User: A tryptophan sits on a helix of my target, a GyrI-like small molecule binding domain-containing protein. How does this antibody Fv meet the surface around it?

Target: MTLHTFPKQKYVVFKHFGPSNEIPYTYGELWKVFDRGGYKIKVGMPEIEIVKSNMFGKEETAEYEMEIWLPVQ

Starting Fv: VH: QVQLVQSGAEVKKPGASVKVSCKASGYDFLGNAFHWVRQAPGQGLEWMGRIDPKKGYTKYAPRLQDRVTMTRDTSTSTVYMELSSLRSEDTAVYYCARMPNGTIAYWGQGTTVTVSS VL: DVVMTQSPLSLPVTLGQPASISCKSSQSLLDLYGYIELNWFQQRPGQSPRRLIYEASKRSSGVPDRFSGSGSGTDFTLKISRVEAEDVGVYYCMQDLKQTDTFGQGTRLEIK

Folding the sequences together gives this model.
Amino acid sequence: MTLHTFPKQKYVVFKHFGPSNEIPYTYGELWKVFDRGGYKIKVGMPEIEIVKSNMFGKEETAEYEMEIWLPVQ
Amino acid sequence: QVQLVQSGAEVKKPGASVKVSCKASGYDFLGNAFHWVRQAPGQGLEWMGRIDPKKGYTKYAPRLQDRVTMTRDTSTSTVYMELSSLRSEDTAVYYCARMPNGTIAYWGQGTTVTVSS
Amino acid sequence: DVVMTQSPLSLPVTLGQPASISCKSSQSLLDLYGYIELNWFQQRPGQSPRRLIYEASKRSSGVPDRFSGSGSGTDFTLKISRVEAEDVGVYYCMQDLKQTDTFGQGTRLEIK
Repeated sequence: MTLHTFPKQKYVVFKHFGPSNEIPYTYGELWKVFDRGGYKIKVGMPEIEIVKSNMFGKEETAEYEMEIWLPVQ
Repeated sequence: QVQLVQSGAEVKKPGASVKVSCKASGYDFLGNAFHWVRQAPGQGLEWMGRIDPKKGYTKYAPRLQDRVTMTRDTSTSTVYMELSSLRSEDTAVYYCARMPNGTIAYWGQGTTVTVSS
Repeated sequence: DVVMTQSPLSLPVTLGQPASISCKSSQSLLDLYGYIELNWFQQRPGQSPRRLIYEASKRSSGVPDRFSGSGSGTDFTLKISRVEAEDVGVYYCMQDLKQTDTFGQGTRLEIK
């Protein structure tokens, strides 16, 4: 296990609802919203995907949800 | 200055594949999707699909999804469109494009692909 | 699939006169965020297309104000208030709802 730390970074947060195989569609829609908001991706910073433990095992269900954190300039 | 520069013209035989490249410069490569659009001689525009350069996710036109593959190489700021099992009906100019909301759309110069026996 | 139907398909116009192009979609183009996912493109002879209008009514940067877009739901219109010689070309509407884009058939604008 290797410890990594990230610098202080501003993120825009989007929530995905639905089966995990629909996450690519959510990304496509959030790019439209992201772009309309005038946000620019911070190059060199990773996105973060957050799944709470009560969603484990529900990935193929309509009740699945997770958060997508996009780094912005 | 945003630029999309495509690979050169191709002549192919039926049954072959073609891979067209589109190199982006002067713009945040990861921040917006790339689209591929083709135009057969004397015909209108046909959307082929799109690729998210950050995640690599694709969406293809249903008529083409069995034959089209789109990829990207973030290290060279380049996207690719590959069309397999070529037919004479695939003869067209192939465009890459970026269509950000709130600004102008950017189009490549087009790549002519000719499929002939 | 969303079907986009343009009319007319051929549009001869006298220089200096207005032109109007209709585009109808098979379903509403209003997305979940309240945006209208309708674009207009111009393709001059021998050139790549360029976007004139996005979100049904917003002009892209550098597009002259003689071009305007309107409409909502399923019915959309592109207007040119005074046609100039450089406006010759083919005009396409395009929907980008649900990430599966479709173009209309195109409207060929010619000077008569």

Reply: Every structure and outcome here is computed rather than measured. Numbering is sequential along each chain; binder residues are marked heavy or light, and unmarked ones are the target's. The tryptophan is W31. CDR-H2 lies against it and reaches P24, Y27, E47 and E49, CDR-H3 meets D35, and the light chain follows the helical surface from Y25 to R36. Each trial is compared with the template, the best design so far.

User: Is the binder predicted to be weaker or stronger with heavy D28S/Y57Q?

Reply: Much weaker, so the template stays. Heavy Y57 in CDR-H2 rests against P24 and Y27, while heavy D28 in CDR-H1 only grazes I41 and V43. The variant cannot be placed reliably on the target. Losing the aromatic ring is a plausible cause, but the two mutations are not separated.

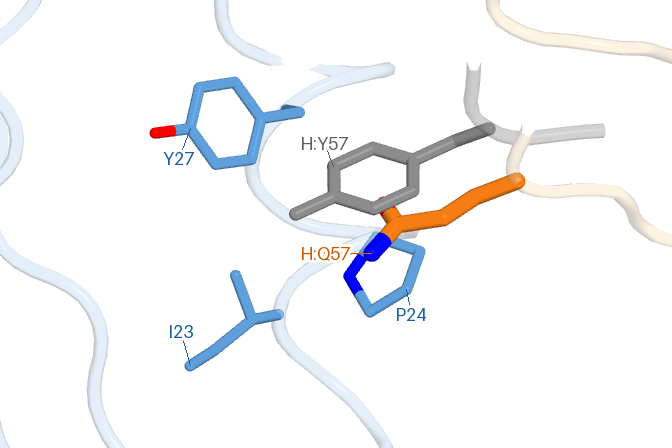
Heavy Y57Q beside I23, P24 and Y27, with the old side chain gray, the new one orange and target residues blue. In every panel, a dashed line is a polar contact in that particular model; only those that persist from model to model count as bonds in the text.

User: What happens to predicted affinity when heavy N32S/A33L is introduced?

Reply: It rises, and both CDR-H1 mutations enter the template. Heavy N32 skims D35, and the serine has no lasting contact. Heavy A33 has none either, but leucine reaches G28 and W31. Heavy R98 also gains a salt bridge to D35. The leucine may fill space beside the tryptophan, though the credit belongs to the pair.

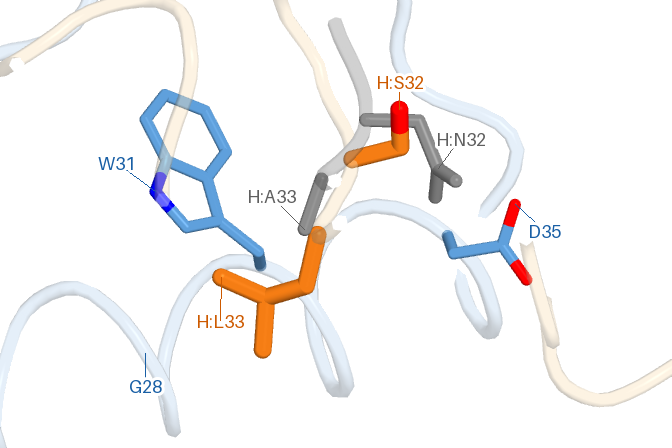
Heavy N32S/A33L with target G28, W31 and D35.

User: Is heavy Y57W a predicted improvement over the template?

Reply: No, it's a step backward. The tyrosine lies against P24 and Y27, whereas tryptophan gives no dependable binding geometry. Being aromatic is apparently not enough here, and the larger ring may fit poorly.

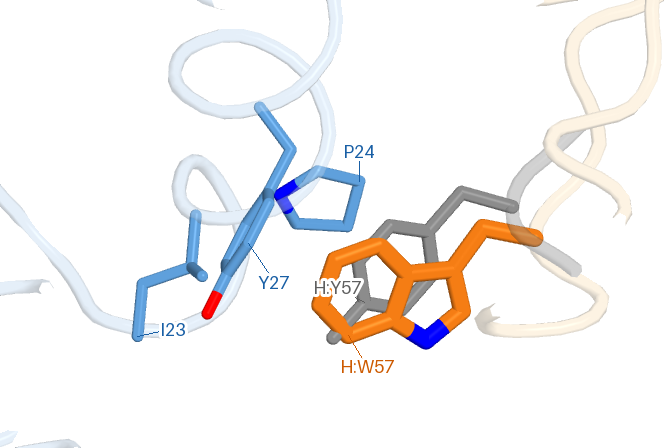
Heavy Y57W near target I23, P24 and Y27.

User: Compared with the template, does heavy K55L improve modelled binding?

Reply: No, it declines sharply. Heavy K55 in CDR-H2 leans on Y27 and E47 and forms salt bridges with E47 and E49. With leucine, the binder's placement becomes uncertain. Leucine can mimic the hydrocarbon stem of lysine but not its charged tip, which this acidic pair probably needs.

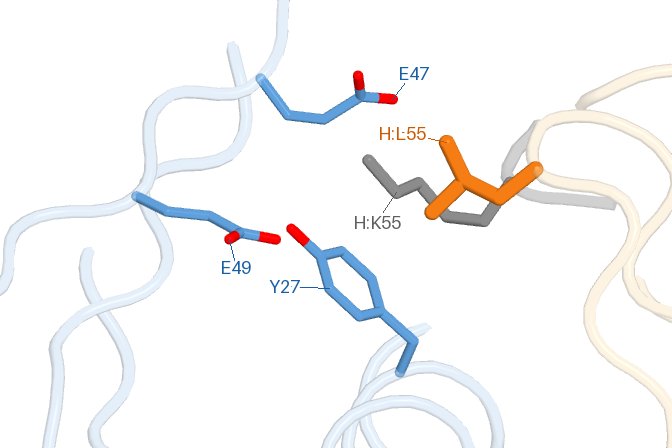
Heavy K55L with target Y27, E47 and E49.

User: Weaker or stronger in the predictions: heavy K54L?

Reply: Much stronger, and it joins the template. Heavy K54, also in CDR-H2, touches W31 and I41 and makes a salt bridge with E47. Leucine sits against W31 and E47 without that bridge. The heavy L33 contact with G28 and the heavy R98 bridge to D35 go too. I infer that a nonpolar side chain beside the tryptophan is worth more here than a charge, which is costly to pull out of water.

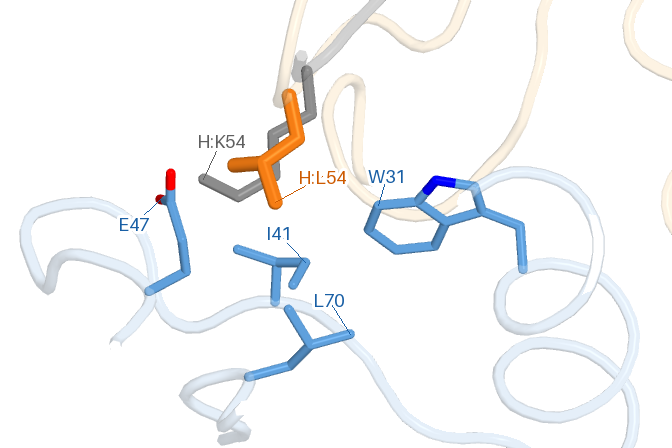
Heavy K54L among target W31, I41, E47 and L70.

User: What does heavy D28L with light E37D do to computed affinity?

Reply: It holds steady, and the template is unchanged. Heavy D28 hydrogen-bonds to the I41 backbone, while leucine finds no stable partner. Light E37 in CDR-L1 bridges to K32 and R36, but the shorter aspartate reaches only R36. Heavy L33 regains G28, and heavy K55 loses its packing against E47. The lost interactions seem either dispensable or offset.

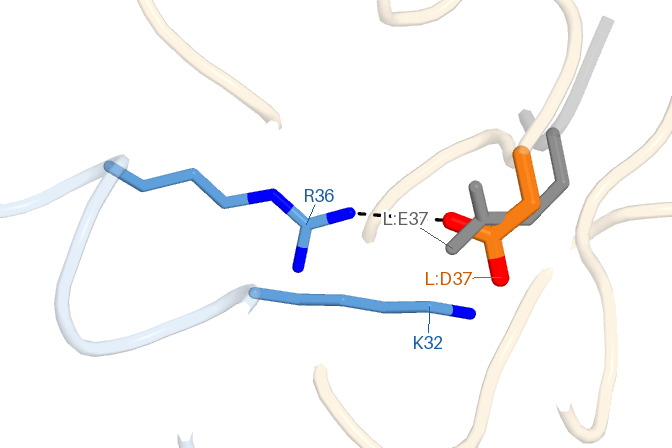
Light E37D facing target K32 and R36.

User: Is heavy G31M/L54M expected to bind better than the template?

Reply: No, it's a large step backward. Heavy G31 in CDR-H1 only brushes W31, F34 and I41, whereas methionine lies against F34, K40 and I41. Heavy M54 keeps W31 and trades E47 for I41. Other contacts appear, but heavy L30 loses I41 and heavy P100 loses D35. Bulk in place of glycine may shift the loop, although either mutation could be responsible.

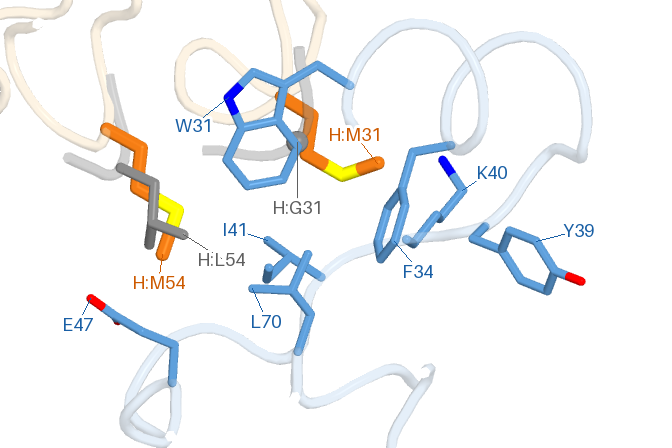
Heavy G31M/L54M with target W31, F34, K40, I41 and E47.

User: Could you tell me whether heavy K55N/N101E improves predicted binding?

Reply: No, it declines. Heavy N55 gives up the bridges to E47 and E49 and scarcely reaches Y27. In CDR-H3, heavy E101 keeps the asparagine's backbone hydrogen bond to D35 and contact with R36, adding packing against K32 and D35 and a bridge to R36. That new charge pair seemingly cannot repay what the lysine provides.

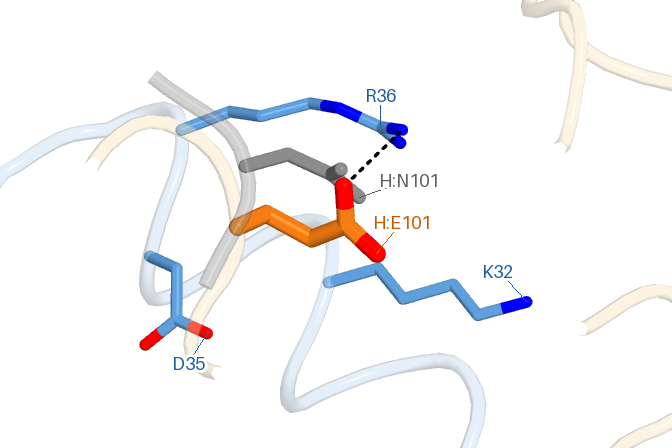
Heavy N101E beside target K32, D35 and R36.

User: Does light Q99E come out weaker or stronger?

Reply: Neither, by prediction, so the glutamine stays. Light Q99 in CDR-L3 hydrogen-bonds to E29 and the Y25 backbone and touches Y25 and G28. Glutamate keeps only the packing against Y25, and light E37 loses its bridge to K32. These polar contacts may add little over what water offers.

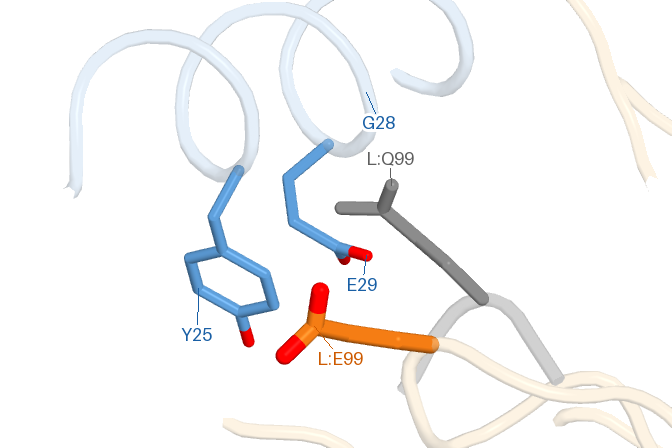
Light Q99E with target Y25, G28 and E29.

User: How does modelled affinity respond to heavy D52N?

Reply: It falls steeply. Heavy D52 in CDR-H2 both touches W31 and hydrogen-bonds to it. Asparagine keeps the touch but loses the bond, and a new backbone hydrogen bond from heavy L30 to W31 does not rescue it. Since the two side chains are nearly the same size, the carboxylate probably matters as an acceptor for the indole NH.

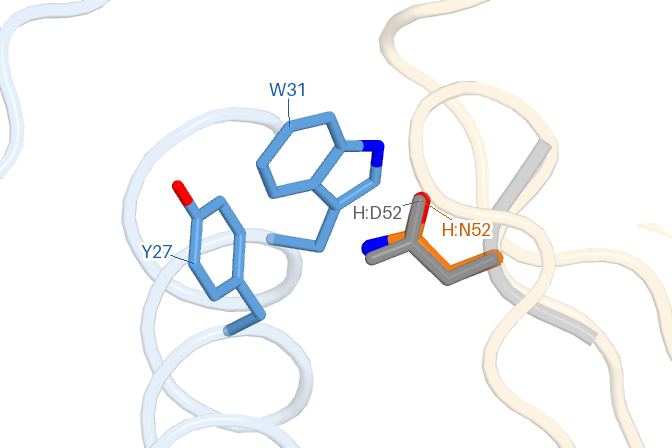
Heavy D52N next to target Y27 and W31.

User: Is light Y33F/Y35N a computed improvement on the template?

Reply: No, it's on par and is not kept. In CDR-L1, light Y33 only grazes E29, and phenylalanine makes no consistent contact. Light Y35 rests against R36, as does the asparagine replacing it. Neither tyrosine appears essential.

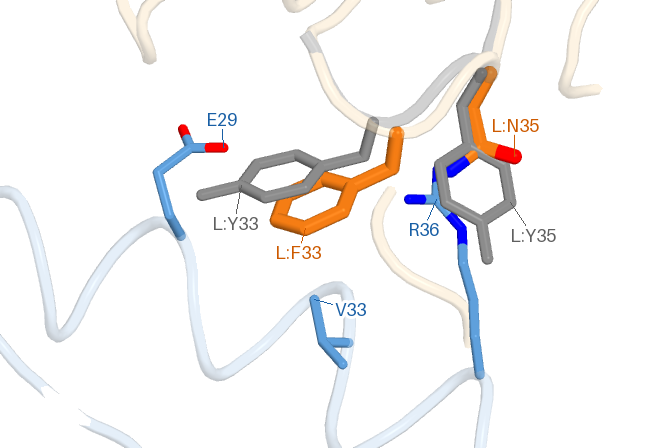
Light Y33F/Y35N with target E29, V33 and R36.

User: Against the template, does heavy N101D with light Q99Y improve predicted binding?

Reply: No, it declines. Heavy D101 retains the backbone bond to D35 and the contact with R36, and adds a salt bridge to R36. Light Y99 touches Y25 but loses G28 and the glutamine's hydrogen bonds. Glutamate loses those too without penalty, so tyrosine's bulk or the new acid near D35 may be the cost. This trial cannot tell which.

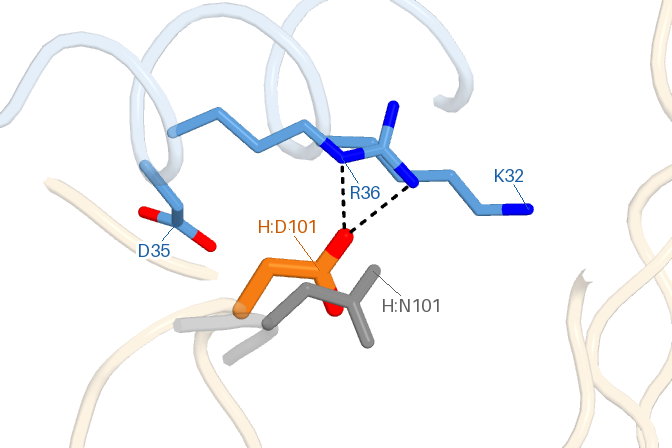
Heavy N101D near target K32, D35 and R36.

User: Weaker or stronger, as modelled: heavy K55H?

Reply: Far weaker. Histidine still meets Y27 and hydrogen-bonds to E47, but the salt bridges to E47 and E49 vanish. A bridge gained between light D31 and R36 does not compensate. Histidine is shorter and mostly neutral, so together with leucine and asparagine it suggests a need for a long, positive side chain.

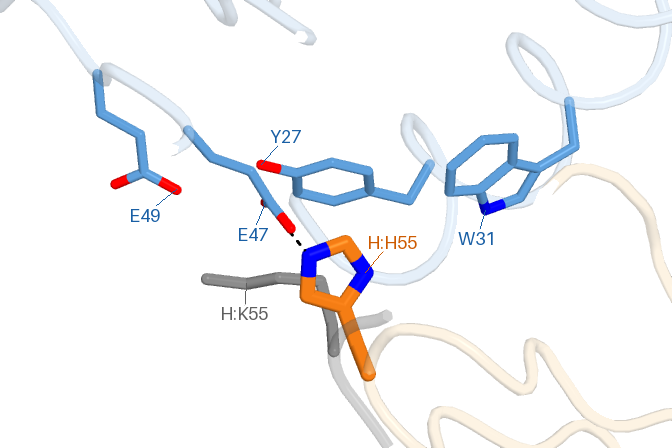
Heavy K55H with target Y27, W31, E47 and E49.

User: What happens to expected affinity with heavy D52Y?

Reply: It falls a long way. The tyrosine lies against Y27 instead of bonding to W31. Heavy L54 also loses W31, heavy P100 loses D35, and light Q99 loses its bond to Y25, although light D31 gains a bridge to R36. The ring probably disturbs the fit as well as removing the carboxylate.

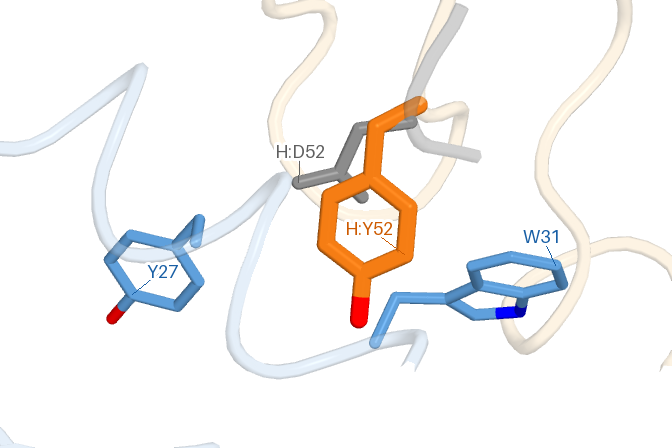
Heavy D52Y beside target Y27 and W31.

User: Is heavy L54N an improvement in the predictions?

Reply: No, it's a step backward. Asparagine stays against W31 and replaces leucine's packing against E47 with a hydrogen bond, while heavy L30 loses I41. As with lysine, a polar link to E47 seems less useful than leucine's nonpolar surface.

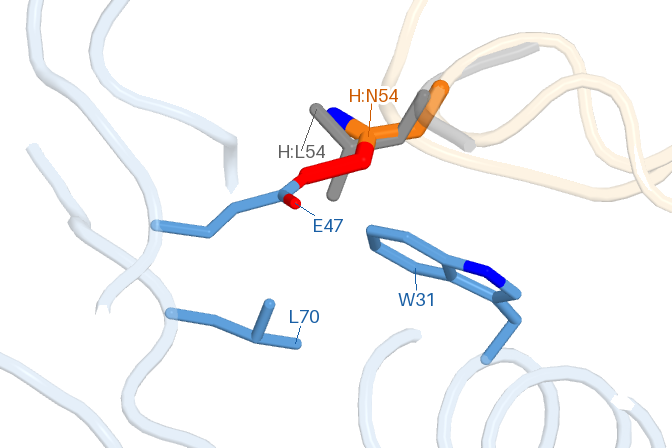
Heavy L54N with target W31, E47 and L70.

User: Compared with the template, does heavy P100R improve computed binding?

Reply: Yes, it improves, and the mutation is carried forward. Heavy P100 in CDR-H3 rests against D35, which the arginine hardly reaches. However, neighbouring heavy M99 now settles against W31, K32 and D35. The benefit looks indirect: removing proline's backbone constraint may let the loop bring the methionine to the helix.

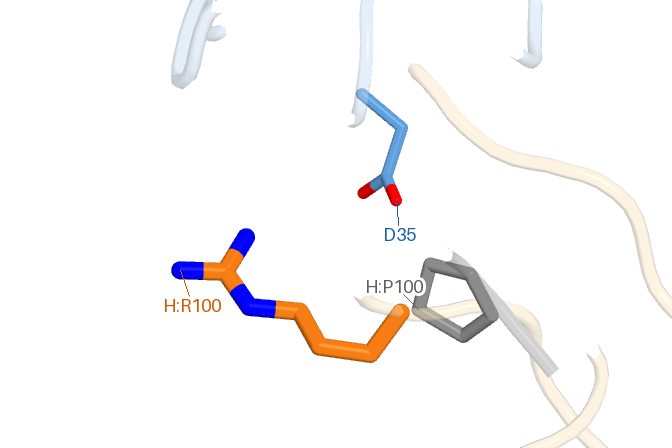
Heavy P100R near target D35.

User: Is heavy D28T/G31K predicted to be weaker or stronger?

Reply: Much weaker. In this template heavy D28 touches K40 and I41 and hydrogen-bonds to the I41 backbone, and threonine keeps none of that. Heavy K31 presses against I41, which the glycine only skims, while heavy L30 loses I41. Both trials that replace this glycine fare badly, suggesting limited room, but each includes a second mutation.

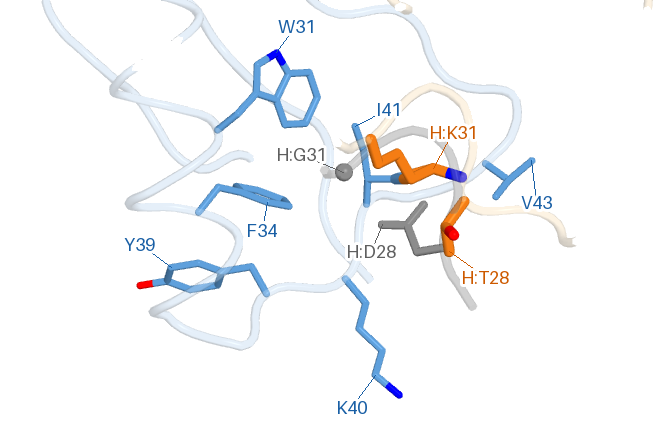
Heavy D28T/G31K with target W31, F34, K40, I41 and V43.

User: What happens to predicted affinity with heavy N101P and light Q99K?

Reply: It drops sharply. Heavy P101 touches K32 and R36 but loses the backbone hydrogen bond to D35, consistent with proline having no amide hydrogen. Light K99 keeps only packing against Y25, losing G28, E29 and the glutamine's hydrogen bonds. Heavy M99 also leaves W31 and K32. A distorted CDR-H3 is plausible, though the lysine may contribute.

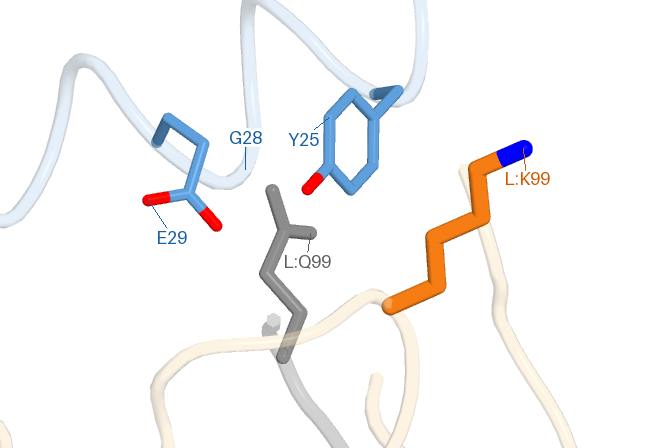
Light Q99K beside target Y25, G28 and E29.

User: Which design ranks best overall?

Reply: The one carrying heavy N32S/A33L/K54L/P100R, with the light chain unchanged. It is predicted to bind far better than the start, and its interface is modelled with confidence.

Final Fv: VH: QVQLVQSGAEVKKPGASVKVSCKASGYDFLGSLFHWVRQAPGQGLEWMGRIDPLKGYTKYAPRLQDRVTMTRDTSTSTVYMELSSLRSEDTAVYYCARMRNGTIAYWGQGTTVTVSS VL: DVVMTQSPLSLPVTLGQPASISCKSSQSLLDLYGYIELNWFQQRPGQSPRRLIYEASKRSSGVPDRFSGSGSGTDFTLKISRVEAEDVGVYYCMQDLKQTDTFGQGTRLEIK

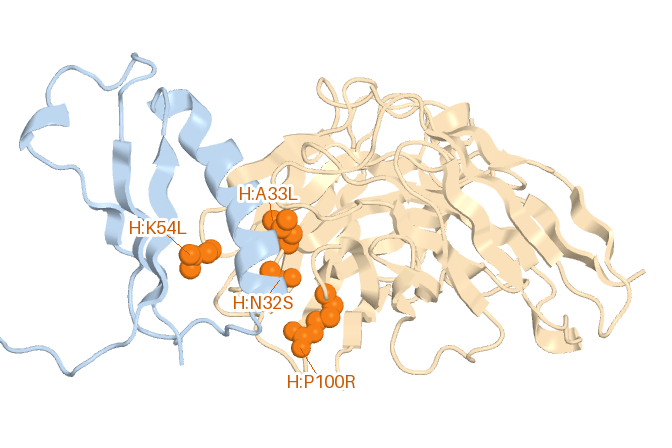
The final complex, with the target pale blue, the binder pale orange and side chains that differ from the start as orange spheres.

User: What does this target want from a binder?

Reply: The predictions favor nonpolar side chains around W31, with a well-placed hydrogen-bond acceptor among them: leucine at heavy 54 and aspartate at heavy 52, joined by heavy L33 and M99. Heavy L33 is supported only together with heavy S32, and heavy M99 engages when arginine replaces proline at heavy 100. They also favor lysine at heavy 55 for E47 and E49, and tyrosine at heavy 57 against P24 and Y27.

Less firmly, since the evidence comes from paired mutations, they favor keeping heavy D28 and G31 by the I41 loop and a backbone at heavy 101 that can bond to D35. Light E37, E55 and D96 offer acidic partners for K32 and R36, and the light chain tolerates several substitutions.

The predictions argue against neutralizing heavy 52 or 55, enlarging heavy 57, making heavy 54 polar and, tentatively, adding bulk at heavy 31 or proline at heavy 101. An extra contact or salt bridge is not in itself a reason to expect tighter binding.